Tuning a minibinder against a protein arginine phosphatase

The target was a low molecular weight protein arginine phosphatase from an Oscillospiraceae bacterium, and the binder was a 93-residue miniprotein. Every structure and every effect on binding described here came from computation, and none from experiment.

Target sequence: MNIMFVCTGNTCRSPMAGGLFQSIDAEGGFEVSTAGISTHTPSPASENAVTVMAEMGVDISDHESRQITKEHIADADLILTMTSGHRNVLVDLFPQYSDKIFSLCEYAYGTDDDVSDPYGGDVDVYRHCATQLKDAVSAVYDKITSKGGTV

Starting binder: SIKYRAIRNGGFTYIYVEFPDGNFQILQTSTEIVQRIMDYARERGVDPDEVSEEELEELADYAMKLMLEKYGLNSEGLREHLKHVIPFMAKLQ

Folding the sequences together gives this model.
């Protein structure tokens, strides 16, 4: 199953979400990818994101940002966006894929909350964001591994 | 030909640009920044149907200043993307 996490620039929220989900998926049953809606130049994950992930035992130091493509969307089985705004834009542009595109909090909790952009914040802002992401991706993992099967 | 769409959602404007080969880019920016670029163009007397190369460079410089101030973004890739979308922004009013 291919799960893609999406944020604006693919340097902060989505690399952290992807890394955290991959760390929870110890058996490697999922293929995890990330992308950005508005990415103009391949860039590393932000220094604060790398630092906070390392504190949690997750290595995203090799991350390179990428612009989401039609091929990425078609190939993914589930697309989880950091905000409802991201979801709404992708659904408007690609309505044929609407059934696999959700905001993270919508999929995890059934709420319309957004993962706020930590950009411009210090490492503590990134730690808070990482805690929110860990809780949400854990809920996603539990949902698709325990409640997706009726047995 | 290049195709454009604009989508407003919350305080953001998303400008979709599709190139002839089918690849696309999306610029996410605040709706306020889009409005400030439009106000700047209008103040300069820029005709949205006939943006000169000199006017385009001036508007791109202004837009890059706003993106740097708001988001800390400053790249040649972003500047080139802005130059593609600025004439379309000028027509959104």
């Amino acid at each position: 199953m291919n799960i893609m996490f999406v944020c604006t620039g693919n340097t902060c929220r989505s690399p952290m979400a992807g890394g955290l989900f991959q760390s929870i998926d110890a058996e490697g049953g999922f293929e995890v990818s990330t992308a950005g809606i508005s990415t103009h130049t391949p860039s590393p994950a932000s220094e604060n994101a790398v630092t906070v992930m390392a504190e949690m035992g997750v290595d995203i130091s090799d991350h390179e940002s990428r612009q989401i493509t039609k091929e990425h969307i078609a190939d993914a089985d589930l697309i989880l966006t950091m905000t409802s705004g991201h979801r709404n834009v992708l659904v408007d542009l690609f309505p044929q894929y609407s059934d696999k595109i959700f905001s993270l909090c919508e999929y995890a909790y059934g709420t319309d909350d957004d993962v706020s952009d930590p950009y411009g914040g210090d490492v503590d802002v990134y730690r808070h964001c990482a805690t929110q992401l860990k809780d949400a991706v854990s809920a996603v993992y539990d949902k698709i591994t325990s409640k997706g099967g009726t047995v | 030909s290049i195709k454009y769409r604009a989508i407003r959602n919350g305080g953001f404007t998303y400008i979709y640009v599709e190139f002839p080969d089918g690849n696309f880019q999306i610029l996410q920016t605040s709706t306020e920044i889009v409005q400030r670029i439009m106000d700047y163009a209008r103040e300069r007397g820029v005709d949205p149907d006939e943006v000169s190369e000199e006017e385009l460079e001036e508007l791109a410089d202004y837009a890059m200043k706003l993106m740097l101030e708001k988001y800390g973004l400053n790249s040649e890739g972003l500047r080139e993307h802005l130059k593609h979308v600025i004439p379309f922004m000028a027509k959104l009013q």

The site spanned a helical stretch of the target from G85 to L93, a second helix bearing K70, and loops carrying T8, I37 to T41, Q67 to T69, F94 and Y119.

The starting binder laid three strands across this surface. Its I7, Y14, Y16 and I26 covered a hydrophobic patch made of target I37, V89 and L93, while its R5 and E18 formed salt bridges with target D92 and K70. Binder F24 and Q28 added contacts from the third strand, and Y71, L78 and H81 reached the target's loops from helices. Each design below carried substitutions in the binder and was compared with the parent, the best design up to that point.

The first design made N9E, in the first strand, and predicted affinity increased. The asparagine had only grazed target G85 and N88. Glutamate, longer by a carbon, packed against both of them and V89, and formed a hydrogen bond with N88. The extra reach and a good hydrogen bond acceptor probably both helped. This design became the parent.

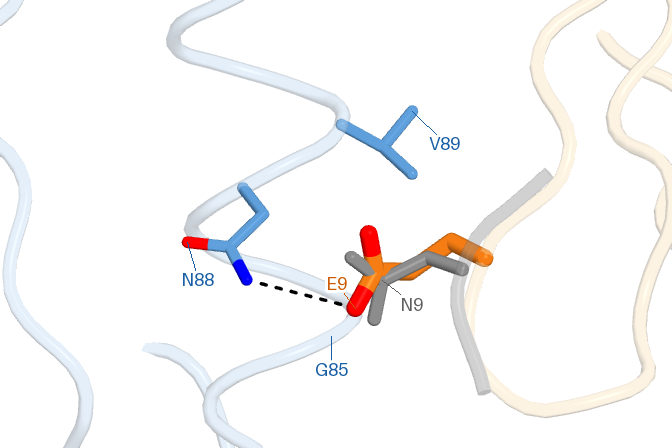
N9E beside target G85, N88 and V89, with the old side chain in gray, the new one in orange and the target's residues in blue. These views use one predicted model apiece and draw its polar contacts as dashes; some don't hold up in repeat predictions, and the text doesn't count them.

G72Y, in a loop, left predicted affinity essentially unchanged. The glycine had made only faint contact with target Y119, whereas the tyrosine packed against it. That added contact brought no evident benefit, and the parent kept its glycine.

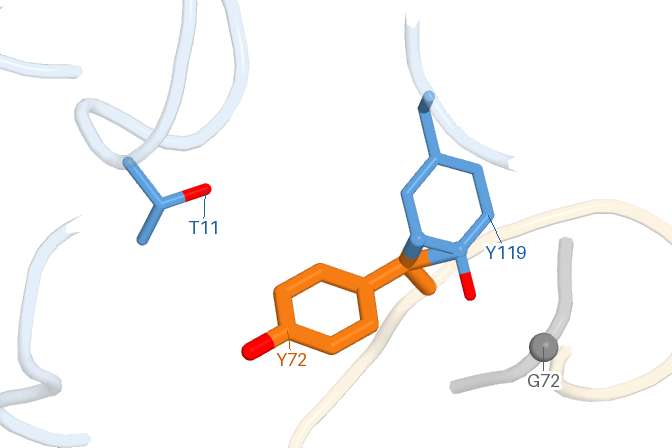
G72Y near target T11 and Y119, with the old binder laid onto the new pose.

With Q28F, in the third strand, predicted affinity decreased sharply. The glutamine had packed against target T8 and hydrogen bonded to it, while its backbone bonded to target S38. The phenylalanine design could not be placed reliably on the target, so its contacts are unknown. A bulky ring unable to make the side-chain hydrogen bond was plausibly a poor match for this polar spot.

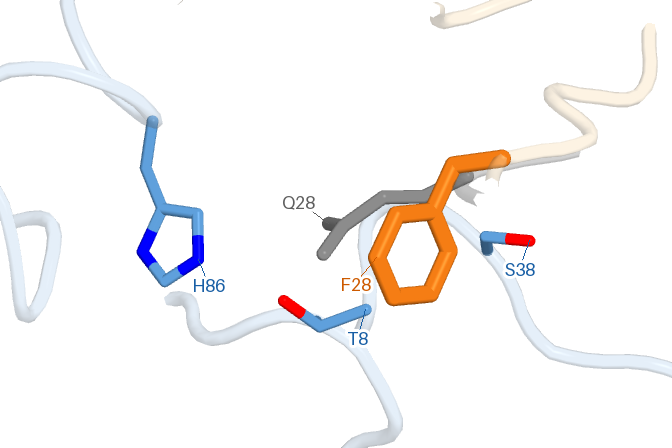
Q28F with target T8, S38 and H86.

L27S+S75Q, changing the third strand and a loop, was predicted to diminish binding. Binder L27 had brushed target S38 and H40, and serine brushed only S38. At position 75, glutamine traded a slight contact with target T41 for a hydrogen bond to Y119. Meanwhile binder Y71 lost its backbone hydrogen bond to Y119, and L78 came away from H40. Those losses may have outweighed the new bond, though neither substitution can be blamed alone.

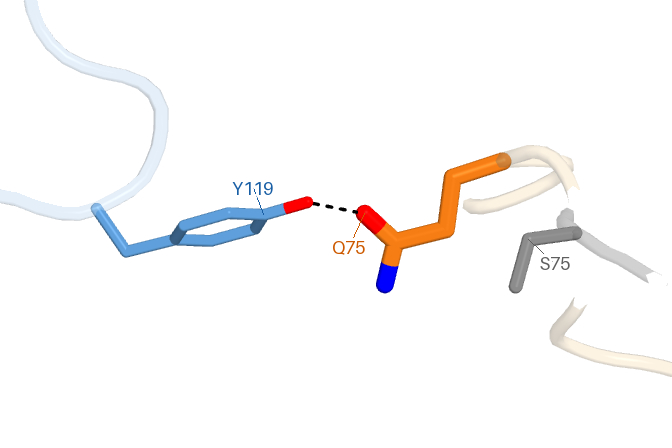
S75Q and target Y119, with the old binder laid onto the new pose.

Next came E9M+L27Q, for which predicted affinity fell steeply. Methionine still packed against target N88 and V89 but gave up the contact with G85 and the hydrogen bond to N88. Glutamine at 27 remained as peripheral as leucine had been. Binder Y14 also lost its packing on target I37, and H81 its hydrogen bond to H40. Removing the polar group at position 9 was a plausible cause, but it was not tested alone.

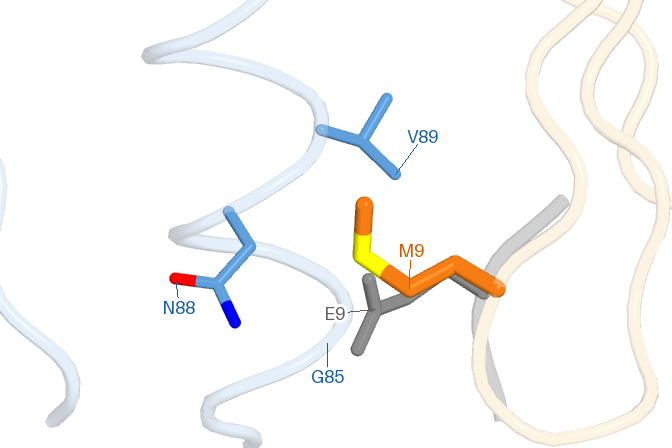
E9M alongside target G85, N88 and V89.

L27W+G72A was predicted to weaken binding. Tryptophan packed against target H40, which leucine had only skimmed, and alanine at 72 made no lasting contact. However, binder L78 lost its packing on H40, H81 its hydrogen bond there, and Y71 its backbone bond to target Y119. The large ring may have gained its contact at its neighbors' expense.

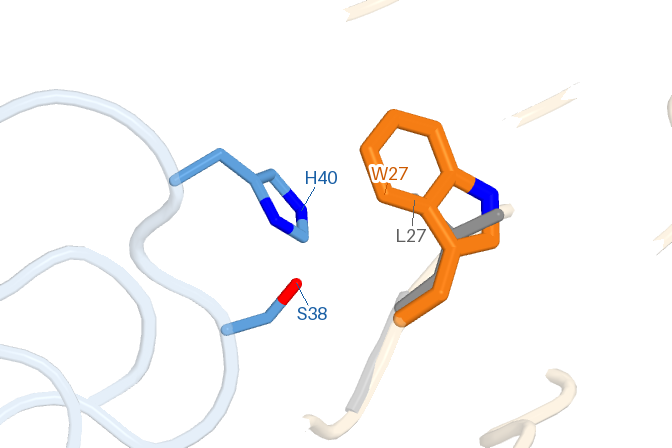
L27W next to target S38 and H40.

The pair F12L+Q28E was predicted to boost binding. Neither phenylalanine nor leucine at position 12, in the second strand, touched the target consistently. Glutamate at 28 kept the glutamine's interactions with target T8 and S38 and added a hydrogen bond to H86. A carboxylate is a good partner for both a threonine hydroxyl and a histidine ring, making Q28E the likelier contributor, although an indirect effect of F12L could not be excluded. Both were carried into the new parent.

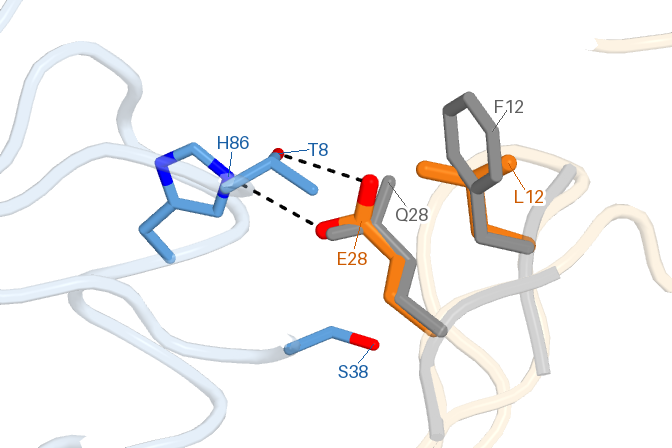
Q28E and F12L, with target T8, S38 and H86.

For E9Q+G72A, predicted affinity decreased. Glutamine stayed against target G85 and N88 but lost the hydrogen bond to N88 and the packing on V89, and binder E28 lost its bond to H86. Alanine at 72 now packed against target Y119 and bonded to it through the backbone, and binder S75 settled against T41. Glutamine is about as long as glutamate, so the result hinted that the carboxylate itself mattered, with G72A clouding the comparison.

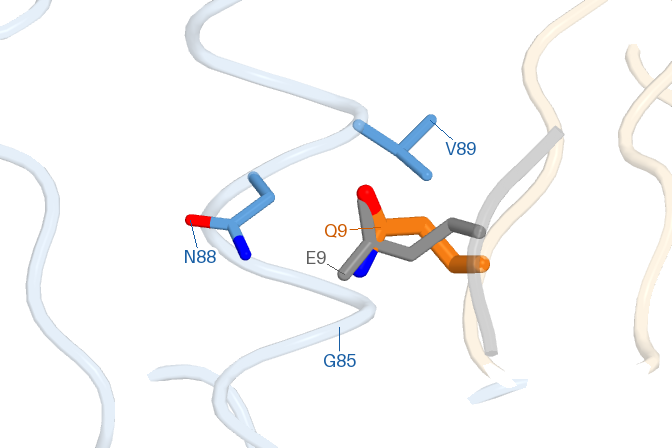
E9Q with target G85, N88 and V89.

E28L was predicted to diminish binding greatly. Leucine cannot make the hydrogen bonds that glutamate had made to target T8 and H86, and no trustworthy bound arrangement emerged. Since leucine is smaller than the phenylalanine tried earlier, the shared problem was probably lost polarity more than bulk alone.

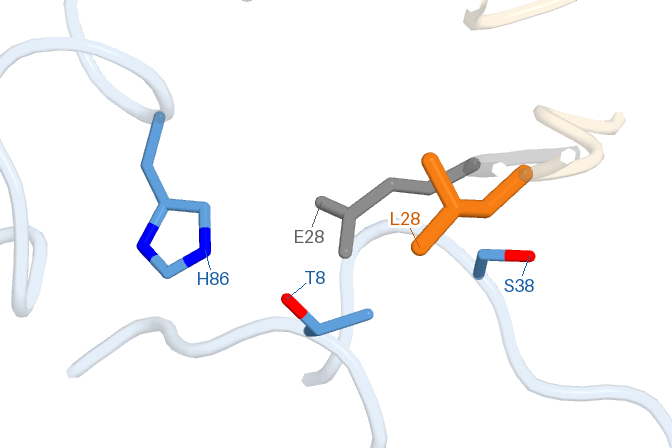
E28L near target T8, S38 and H86.

I7Y+G22E, in the first and third strands, produced a large decrease in predicted affinity. Isoleucine had packed against target V89, D92 and L93. Tyrosine lay against N88 and V89 instead, and nearby binder E9 lost its packing on G85 and V89, suggesting that the ring crowded it. Glutamate at 22, like the glycine before it, hardly met target K70 despite their opposite charges. The contacts pointed toward I7Y, without separating the two.

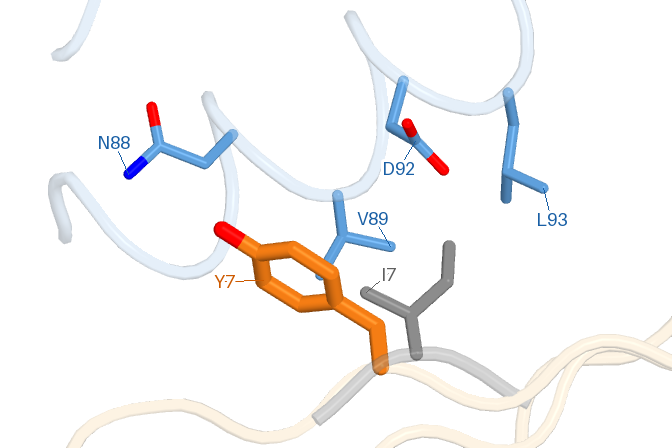
I7Y with target N88, V89, D92 and L93.

With M38K+H81L, in the first and third helices, predicted affinity increased. Binder position 38 had no persistent target contact before or after. Binder H81 had packed against target H40 and hydrogen bonded to it, whereas leucine only grazed it. Elsewhere, binder S75 gained packing on target T41. These contacts did not readily explain the gain, but they showed that the hydrogen bond to H40 could be spared. This design became the parent.

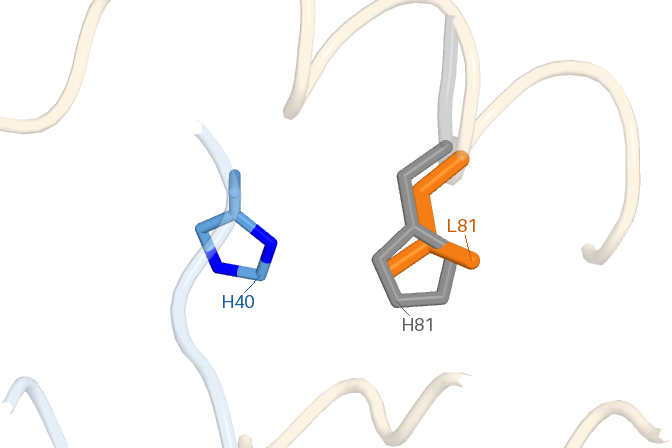
H81L beside target H40.

K70R, in the binder's second helix, made no appreciable difference to predicted affinity. Neither lysine nor arginine engaged the target steadily, and the positive charge was conserved. The parent stayed as it was.

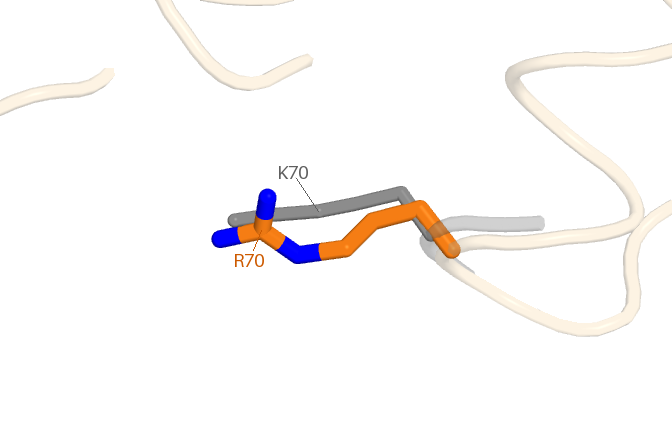
Binder K70R, with no target residue close enough to draw.

Predicted affinity also held level with E50D+M89I. These binder positions, in a loop and the third helix, lacked stable target contacts in either form. Both substitutions preserved the general character of the side chain, and neither was kept.

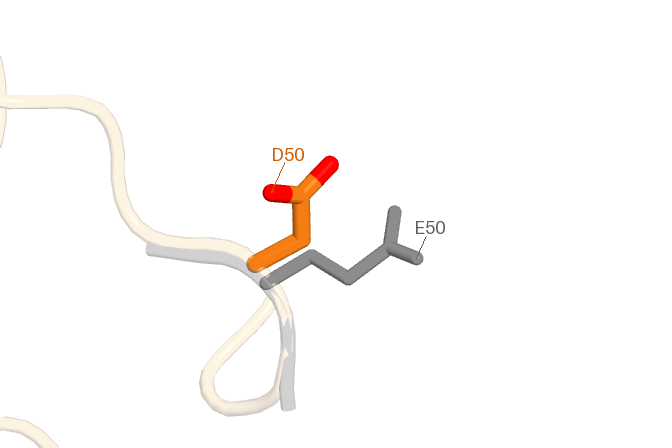
E50D, with no target residue near enough to be shown.

E28M+L78V was predicted to reduce binding. Methionine preserved the packing on target T8 and the backbone bond to S38, but not the side-chain hydrogen bonds to T8 and H86. Valine at 78 still packed against target H40, as leucine had. Binder I26 gained packing on target L93, while S75 lost its packing on T41. Methionine's flexibility may have let it fit where leucine and phenylalanine had not, and the missing hydrogen bonds were a likely cost, though L78V may have contributed.

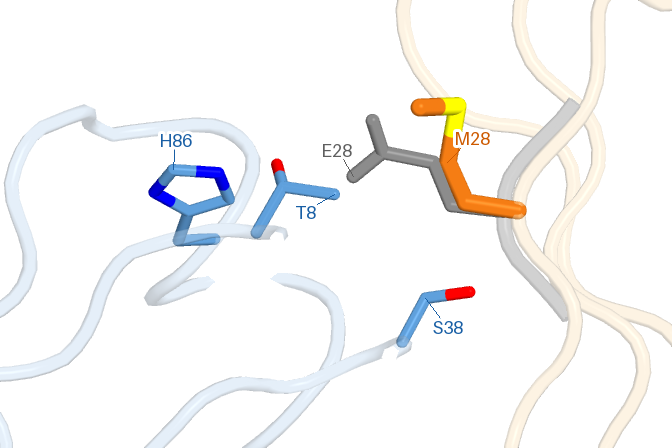
E28M with target T8, S38 and H86.

F24L, in the third strand, decreased predicted affinity. Phenylalanine had spread across target I68, T69, K70 and F94. Leucine held the others but no longer reached I68, so the smaller side chain apparently left part of this surface uncovered.

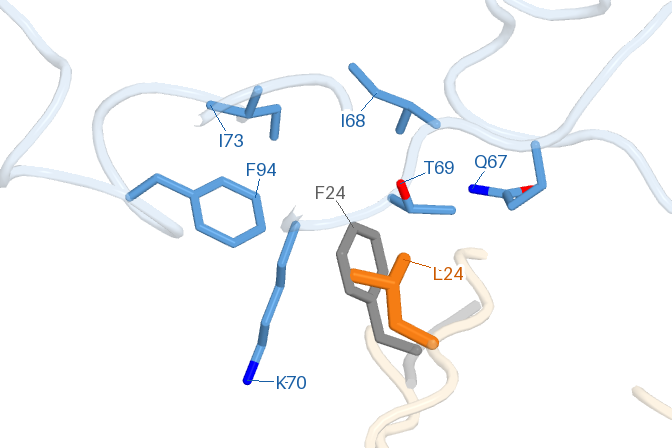
F24L among target Q67, I68, T69, K70, I73 and F94.

E9N+T31D was predicted to diminish binding. Back at position 9, asparagine only skimmed target G85, N88 and V89, without the hydrogen bond to N88. Position 31, in the first helix, stayed clear of the target as either residue, and binder L81 gained packing on H40. T31D was not tested alone, but the decrease mirrored the earlier gain from N9E.

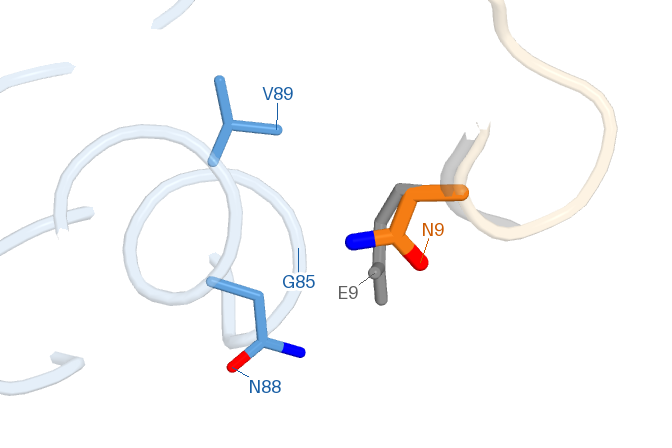
E9N facing target G85, N88 and V89.

The best design overall was therefore the one that added M38K+H81L, carrying N9E+F12L+Q28E+M38K+H81L in all. Its interface was modelled with confidence, and its predicted affinity was far higher than that of the starting binder.

Final binder: SIKYRAIREGGLTYIYVEFPDGNFQILETSTEIVQRIKDYARERGVDPDEVSEEELEELADYAMKLMLEKYGLNSEGLRELLKHVIPFMAKLQ

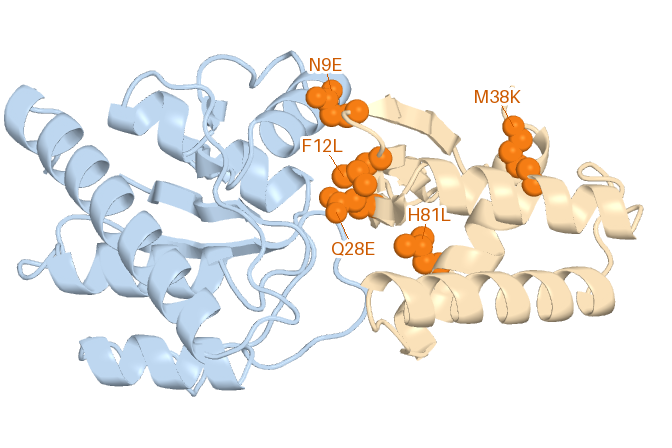
The final complex, with the target in pale blue, the binder in pale orange and the side chains that differ from the start as orange spheres.

For this target, the predictions favored a hydrophobic strand surface with well-placed acidic side chains. Binder I7, Y14, Y16 and I26 covered target I37, V89 and L93, and phenylalanine at 24 served better than leucine against I68, T69, K70 and F94. Glutamate was the preferred residue at 9, reaching target N88, and at 28, bonding to T8 and H86. The salt bridges from binder R5 to target D92 and from E18 to K70 remained, though they were never varied. At the edges, binder Y71, S75 and L78 met target Y119, T41 and H40.

The predictions argued most clearly against hydrophobic side chains at 28. They also disfavored designs that shortened or neutralized E9, put tyrosine at 7 or replaced L27, although each of those changes came with a second substitution. Extra contacts around target Y119 brought no predicted gain, and neither did conservative swaps away from the interface when made on their own.